# An antibody Fv against the molybdopterin synthase sulfur carrier subunit

The starting design was an antibody Fv modelled against the sulfur carrier subunit of molybdopterin synthase from Gammaproteobacteria. All structures and outcomes here are predictions, with no experimental confirmation.

Target: MIKVLFFAQVRELLGTDSLTLDPRGLTTVEAVRQQLIARGDRWALALEEGKLLAAVNQTLTSFDHPLVSGDEVAFFPPVTGG

Starting design: VH: EVQLVQSGAEVKKPGASVKVSCKASGYTLTGVFIYWVRQAPGQGLEWIGEIYTDDSNTNFNEKFKSRATLTVDTSTSTAYLELSSLRSEDTAVYYCARVGEDVYWGQGTLVTVSS VL: DIQMTQSPSSLSASVGDRVTITCKASQNIRHLVAWFQQKPGKAPKGLIRSTNILLSGVPSRFSGSGSGTDFTLTISSLQPEDFATYYCQQDYPVPPTFGQGTKVEIK

Structure prediction before any mutation:
Amino acid sequence: MIKVLFFAQVRELLGTDSLTLDPRGLTTVEAVRQQLIARGDRWALALEEGKLLAAVNQTLTSFDHPLVSGDEVAFFPPVTGG
Amino acid sequence: EVQLVQSGAEVKKPGASVKVSCKASGYTLTGVFIYWVRQAPGQGLEWIGEIYTDDSNTNFNEKFKSRATLTVDTSTSTAYLELSSLRSEDTAVYYCARVGEDVYWGQGTLVTVSS
Amino acid sequence: DIQMTQSPSSLSASVGDRVTITCKASQNIRHLVAWFQQKPGKAPKGLIRSTNILLSGVPSRFSGSGSGTDFTLTISSLQPEDFATYYCQQDYPVPPTFGQGTKVEIK
């Protein structure tokens, strides 16, 4: 299973702080993002490319970073000057 | 074509619970949100909550969070709303809606709460 | 919660008229506005999602526009079957909220 966490504005927009996903077909962070944005317009907006950061097992990473079962993926916005 | 068929009208006393069903006809409920929305007589629409069919992830309007339960039975393609501790102001038509690239609404279920 | 305010509350128009209904959000909701039609005694029917995306089976005389806080539903040539109440809805963030409705009456 892959655990997905949402922080800050992403969590607030989606109304949830975490999900658990079946790892089949989820070979990268981007694959996870694509599956989640397909849920609906709110999800597509909350996870839109260009304003989103990701971490795998608490380490900031790119969206092409590979995943394995047991990984934890976090999505969050960039820190703004505030 | 997707059709959502809801259970029939209910008359309840204050303090009771009601469970409204919403069955998809000729279609499997997967990969969509089911919204629950109510409309009191002569009034507008109020969102109660949502459930995602594949993982049962839910969100609620805070107004209902302590009294509402949403479930989906994928084997029967049926979603359920249960609302407990009913009061007279809960009298309304309750709708389910399947929300995805298109939006489909059930026909509505009148719930009347009176002593 | 985000307040959605519709204008006007009601209007009367003739068949063939261009009808415009506006919806104002209490804060920026990006483009996540949907529009619904409801006839007396019937369930709502979806018209538009994401500001301007027409749902399947909806006549092309319906269109939507706007961004941020100000949104518009337009019926380019009103037909007799368009007599109904129209609602806007925002879906950014949870909970989704609806406008109070605009009743369109055929003169």

Numbering is sequential along each chain. Binder residues carry VH or VL, and unprefixed residues are the target's.

The Fv sat against a helical stretch of the target. R42 formed salt bridges with VH E50 and VL D91 and a hydrogen bond with VH Y35. R39 paired with VH D55 and lay against VH Y52 and VH F33, which also touched W43. D41 met VL R49 and VL S50, while CDR-L1 and VL Y92 covered L45. VH N57 and VH N59 hydrogen-bonded to T16 and the L14 backbone, respectively.

## The heavy chain at R39, R42 and W43

In trial 1, VH F33W appeared neutral for predicted binding. Phenylalanine had rested against R39 and W43. Tryptophan kept the W43 contact and hydrogen-bonded to the R39 backbone, with no evident net benefit, so the starting sequence remained the working design.

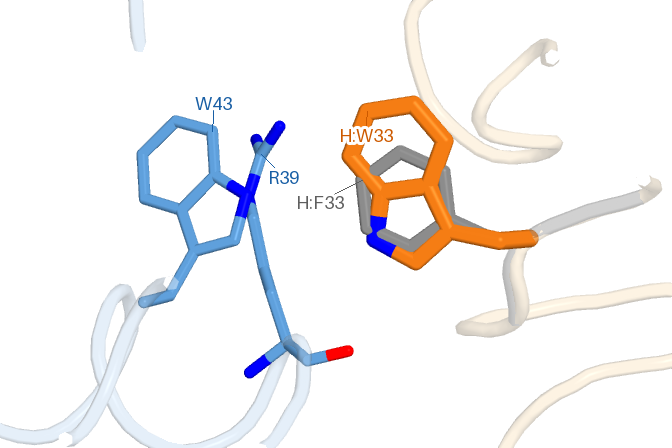
VH F33W beside R39 and W43, with the old side chain gray, the new one orange and target residues blue. These views use one predicted model apiece and draw its polar contacts as dashes; only those that persist from model to model count as bonds in the text.

Carrying VH F33K in trial 2, the binder was predicted to bind worse. Lysine gave up the ring's packing and put a positive charge near R42. VH Y52 found new contacts with R42 and W43, but VH Y35 lost its bond to R42. Repulsion and lost packing probably both counted, and the mutation was dropped.

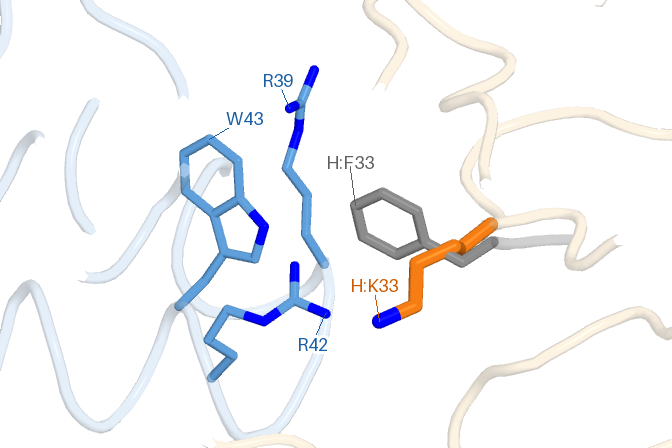
VH F33K with R39, R42 and W43.

Trial 3, VH F33Y, gave an equivalent binder in the model and was not kept. A hydrogen bond to W43 replaced the original packing. The position seemed to accept aromatic rings generally.

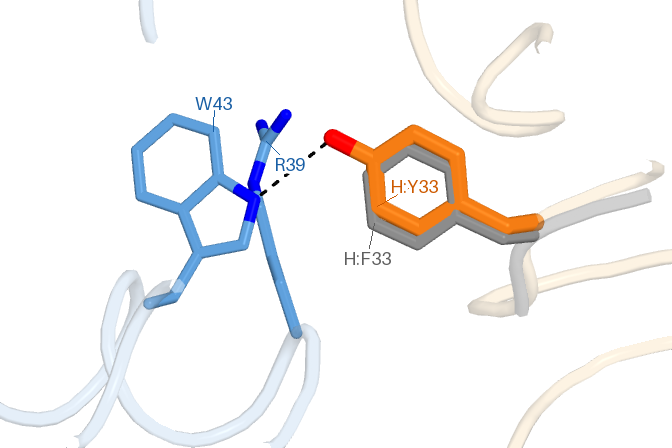
VH F33Y with R39 and W43.

With VH E50P in trial 4, the binder was expected to bind far worse. Proline made no stable target contact, so the salt bridge to R42 disappeared, along with the VH Y35 hydrogen bond. Having neither a charge nor a backbone NH, proline may have both stripped R42 of a partner and disturbed the strand. VH E50 stayed.

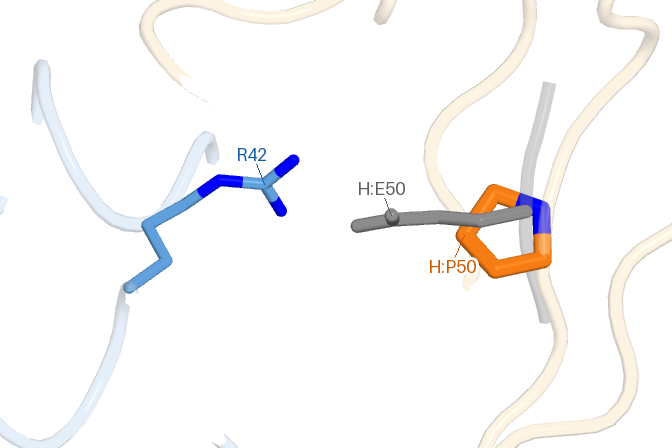
VH E50P with R42.

## The stretch from E12 to T16

In trial 5, the VL P93K variant showed better predicted recognition of the target. Proline had made no lasting contact, whereas lysine lay against E12 and L13, and neighbouring VL V94 reached G15. No salt bridge to E12 appeared, so the gain may have come from the long side chain's packing or a freer CDR-L3 backbone. The mutation entered the working design.

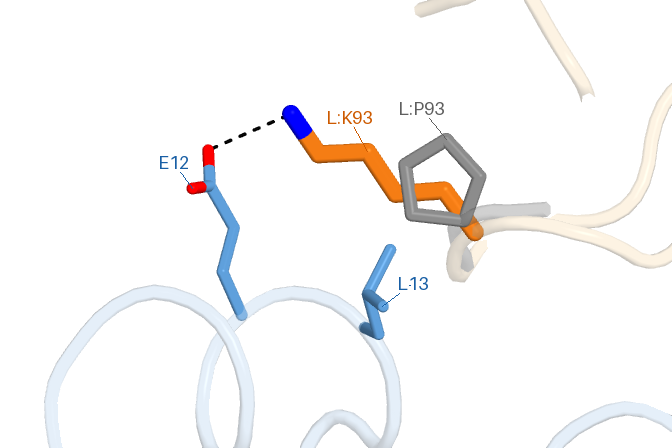
VL P93K with E12 and L13.

With VH N59I in trial 6, modelled association improved. Isoleucine gave up asparagine's hydrogen bond to the L14 backbone and packed against T16 as well as G15. VL V94 gained a backbone-to-backbone hydrogen bond with L13 and a contact with L14, although VL L32 lost touch with R42. The branched side chain seemed to seat both chains more closely on this stretch, and it was carried forward.

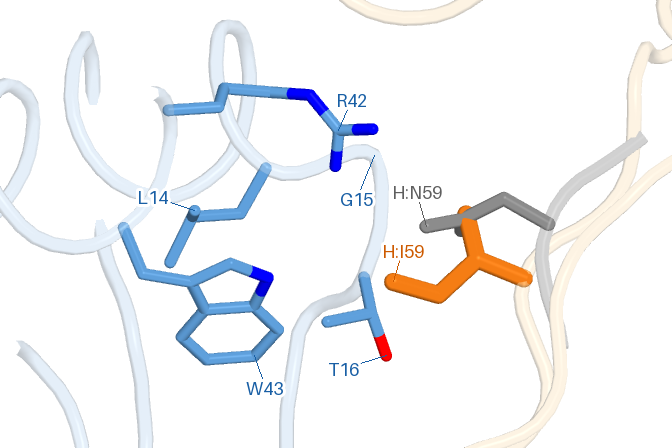
VH N59I with L14, G15 and T16.

In trial 7, VH I59L appeared to compromise predicted binding severely. Leucine touched G15 but missed T16, VL K93 left L13, and VL V94 lost its new contacts. Added R42 contacts from VL L32 and VL D91 did not compensate. Leucine is as hydrophobic as isoleucine but branches farther from the backbone, which suggested that shape mattered. Isoleucine was retained.

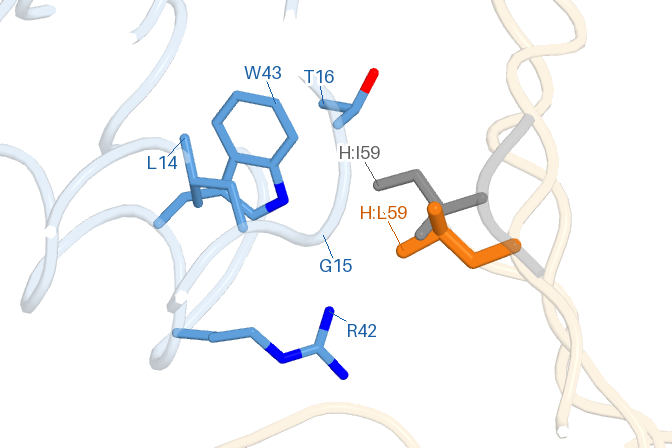
VH I59L with L14, G15 and T16.

## CDR-H2 and the light-chain contacts

Carrying VH Y52W, VH D55E and VL D91L in trial 8, the binder was heavily impaired in computed binding. Tryptophan still packed on R39, and glutamate kept that salt bridge while reaching L21. Leucine, however, only grazed R42 where aspartate had paired with it. The hydrogen bonds from VH Y35 and VL V94 also went. The missing charge was a plausible cause, though no mutation was tested alone. All three were discarded.

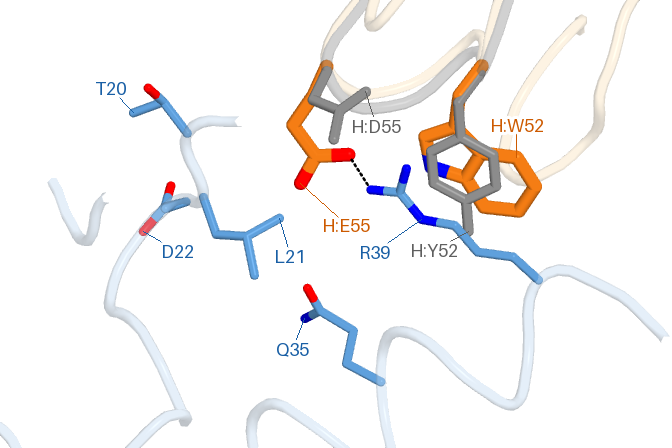
VH D55E and VH Y52W with L21, R39 and nearby target residues.

Trial 9, VH N57M, yielded a binder modelled as equivalent. Asparagine by then touched only L19, and methionine added W43. The extra contact brought no clear gain, and the working design stood.

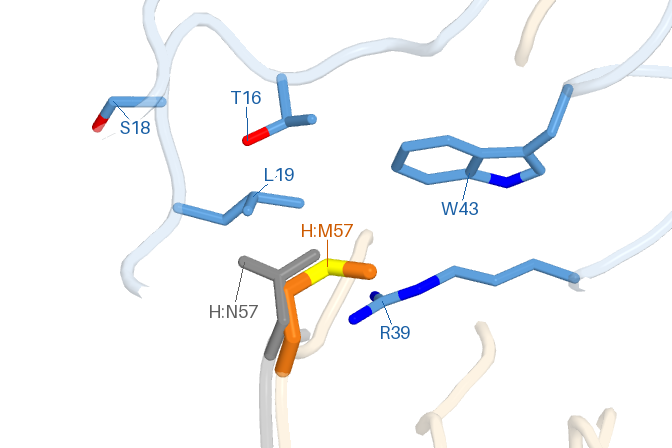
VH N57M with T16, L19 and W43.

With VL R30K, VL D91E and VL Y92I in trial 10, the binder was expected to bind much worse. Lysine kept L45 but lost arginine's salt bridge to E48, present in the working design, and sat near K51. Glutamate, although still acidic, lost the R42 pairing and approached the like-charged D41. Isoleucine held L45 but not L13. VH Y35 also let go of R42, and VL K93 of E12 and L13. Aspartate's shorter reach may have mattered, but the effects could not be separated, and none of the mutations was kept.

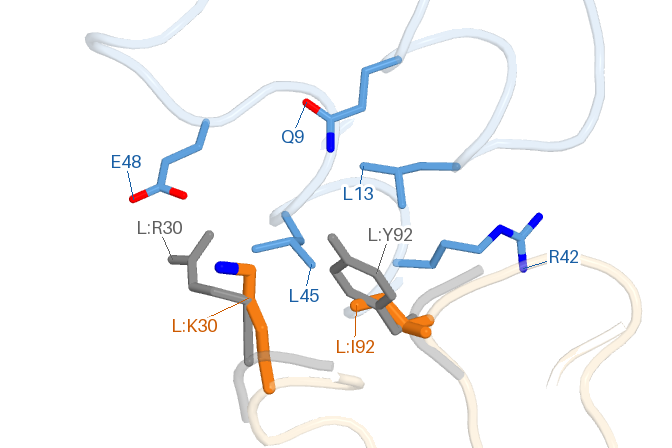
VL Y92I and VL R30K with L13, L45 and E48.

In trial 11, the variant with VH S56N, VH N57L and VL S50K had better predicted recognition. VH position 56 made no stable contact with either side chain. Leucine extended asparagine's L19 contact to T16 and W43, plausibly suiting this largely nonpolar patch. Lysine packed against D41 in place of serine's hydrogen bond, without forming a salt bridge. The credit belonged to the set, and all three joined the working design.

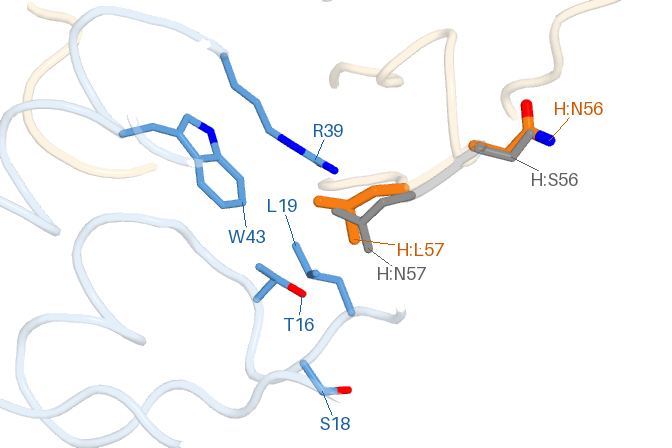
VH N57L and VH S56N with T16, L19 and W43.

With VH F33N and the reversions VH I59N and VL K50S in trial 12, modelled association deteriorated sharply. VH N33 lost the ring's hold on R39 and W43. The reversions restored their original hydrogen bonds, but VH position 59 left T16, VL V94 lost its L13 and L14 contacts, and VH L57 left L19. New contacts from VH Y52 to W43 and VH D54 to R39 did not rescue it. Lost packing was a likely explanation, and the set was rejected.

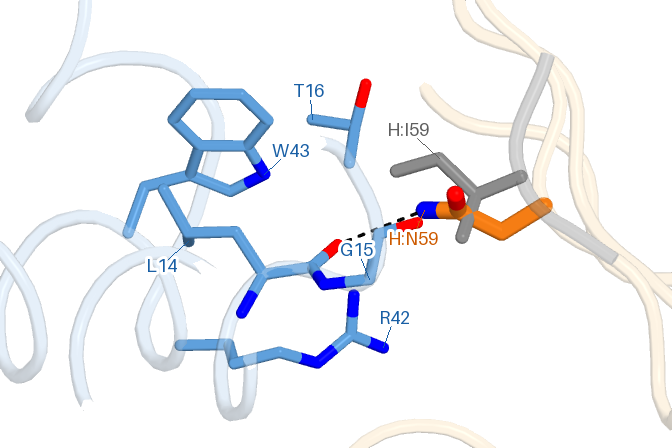
VH I59N with L14, G15 and T16.

## Around L45 and R42

In trial 13, VL R30K alone appeared neutral for predicted binding and was not adopted. Lysine kept the L45 packing and lost the E48 salt bridge. That bridge thus seemed dispensable, pointing to the other mutations in trial 10 as the likelier culprits.

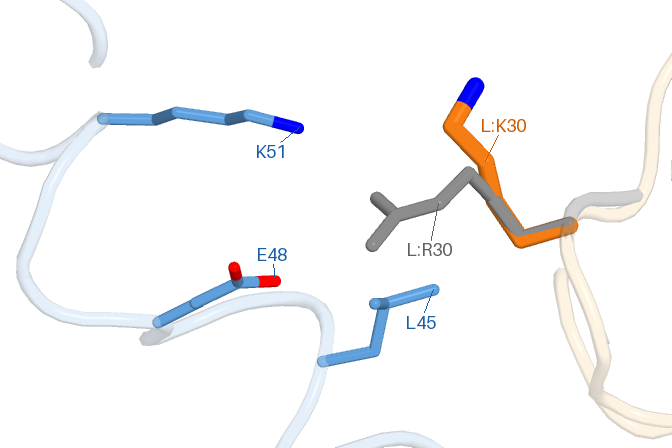
VL R30K with L45, E48 and K51.

Carrying VH E50P in trial 14, now on the updated working design, the binder was greatly impaired in predicted binding. The R42 salt bridge vanished and the Fv took a different pose, with proline against F76. This suggested that the glutamate helped set the orientation, and it was retained.

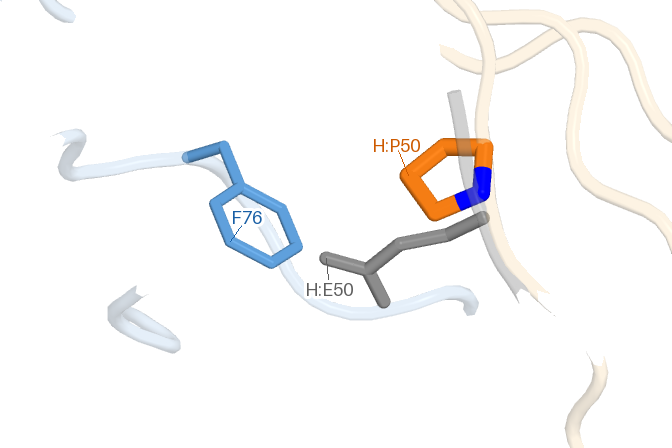
VH E50P with F76, the old binder laid onto the new pose.

Trial 15, VL Y92H, gave a comparable binder in the model. Tyrosine had spanned L13 and L45. The smaller ring kept only L13, while VL H31 picked up L45, perhaps compensating. The working design was unchanged.

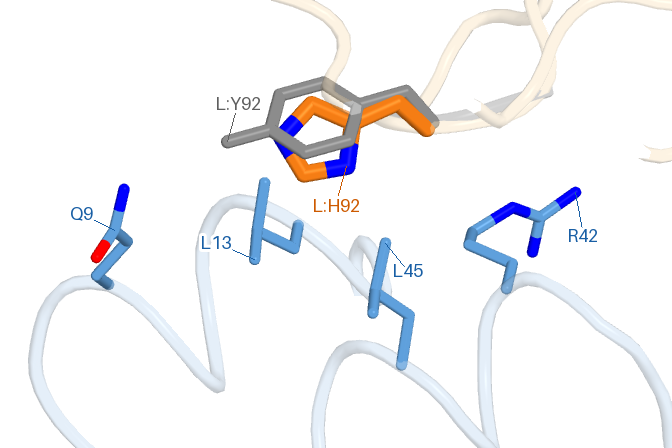
VL Y92H with L13 and L45.

## The interface as a whole

The best design came from trial 11 and carried VH S56N, VH N57L, VH N59I, VL S50K and VL P93K. It was predicted to bind far better than the start, with a confidently modelled interface.

Final design: VH: EVQLVQSGAEVKKPGASVKVSCKASGYTLTGVFIYWVRQAPGQGLEWIGEIYTDDNLTIFNEKFKSRATLTVDTSTSTAYLELSSLRSEDTAVYYCARVGEDVYWGQGTLVTVSS VL: DIQMTQSPSSLSASVGDRVTITCKASQNIRHLVAWFQQKPGKAPKGLIRKTNILLSGVPSRFSGSGSGTDFTLTISSLQPEDFATYYCQQDYKVPPTFGQGTKVEIK

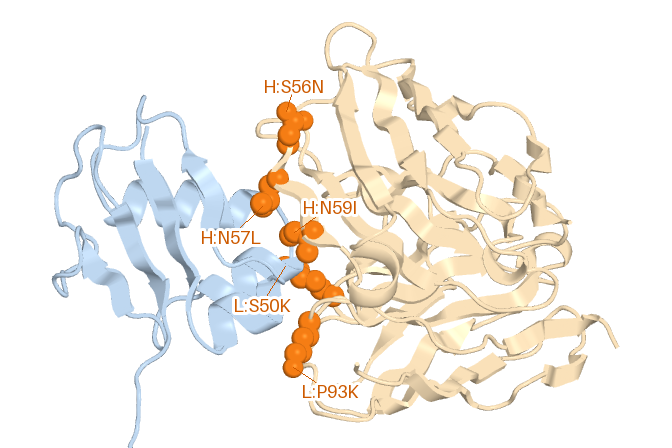
The final complex, with the target pale blue, the binder pale orange and side chains that differ from the start as orange spheres.

The predictions favored surrounding R42 with VH E50, VL D91 and VH Y35. Every variant that lost one of their bonds to R42 fared worse, although VL D91 was changed only in combinations. They also favored an aromatic ring at VH 33, beside R39 and W43. The charge pairs of VH D55 with R39 and VL R49 with D41 persisted, but their removal was never tested.

Along E12 to T16, the models preferred isoleucine at VH 59 and lysine at VL 93, with the VL V94 backbone bonded to L13. Leucine at VH 57 and lysine at VL 50 were supported only as part of a set, while VL 30 and VL 92 each tolerated a similar side chain. The clearest things to avoid, by these predictions, were proline at VH 50, lysine at VH 33 and leucine at VH 59.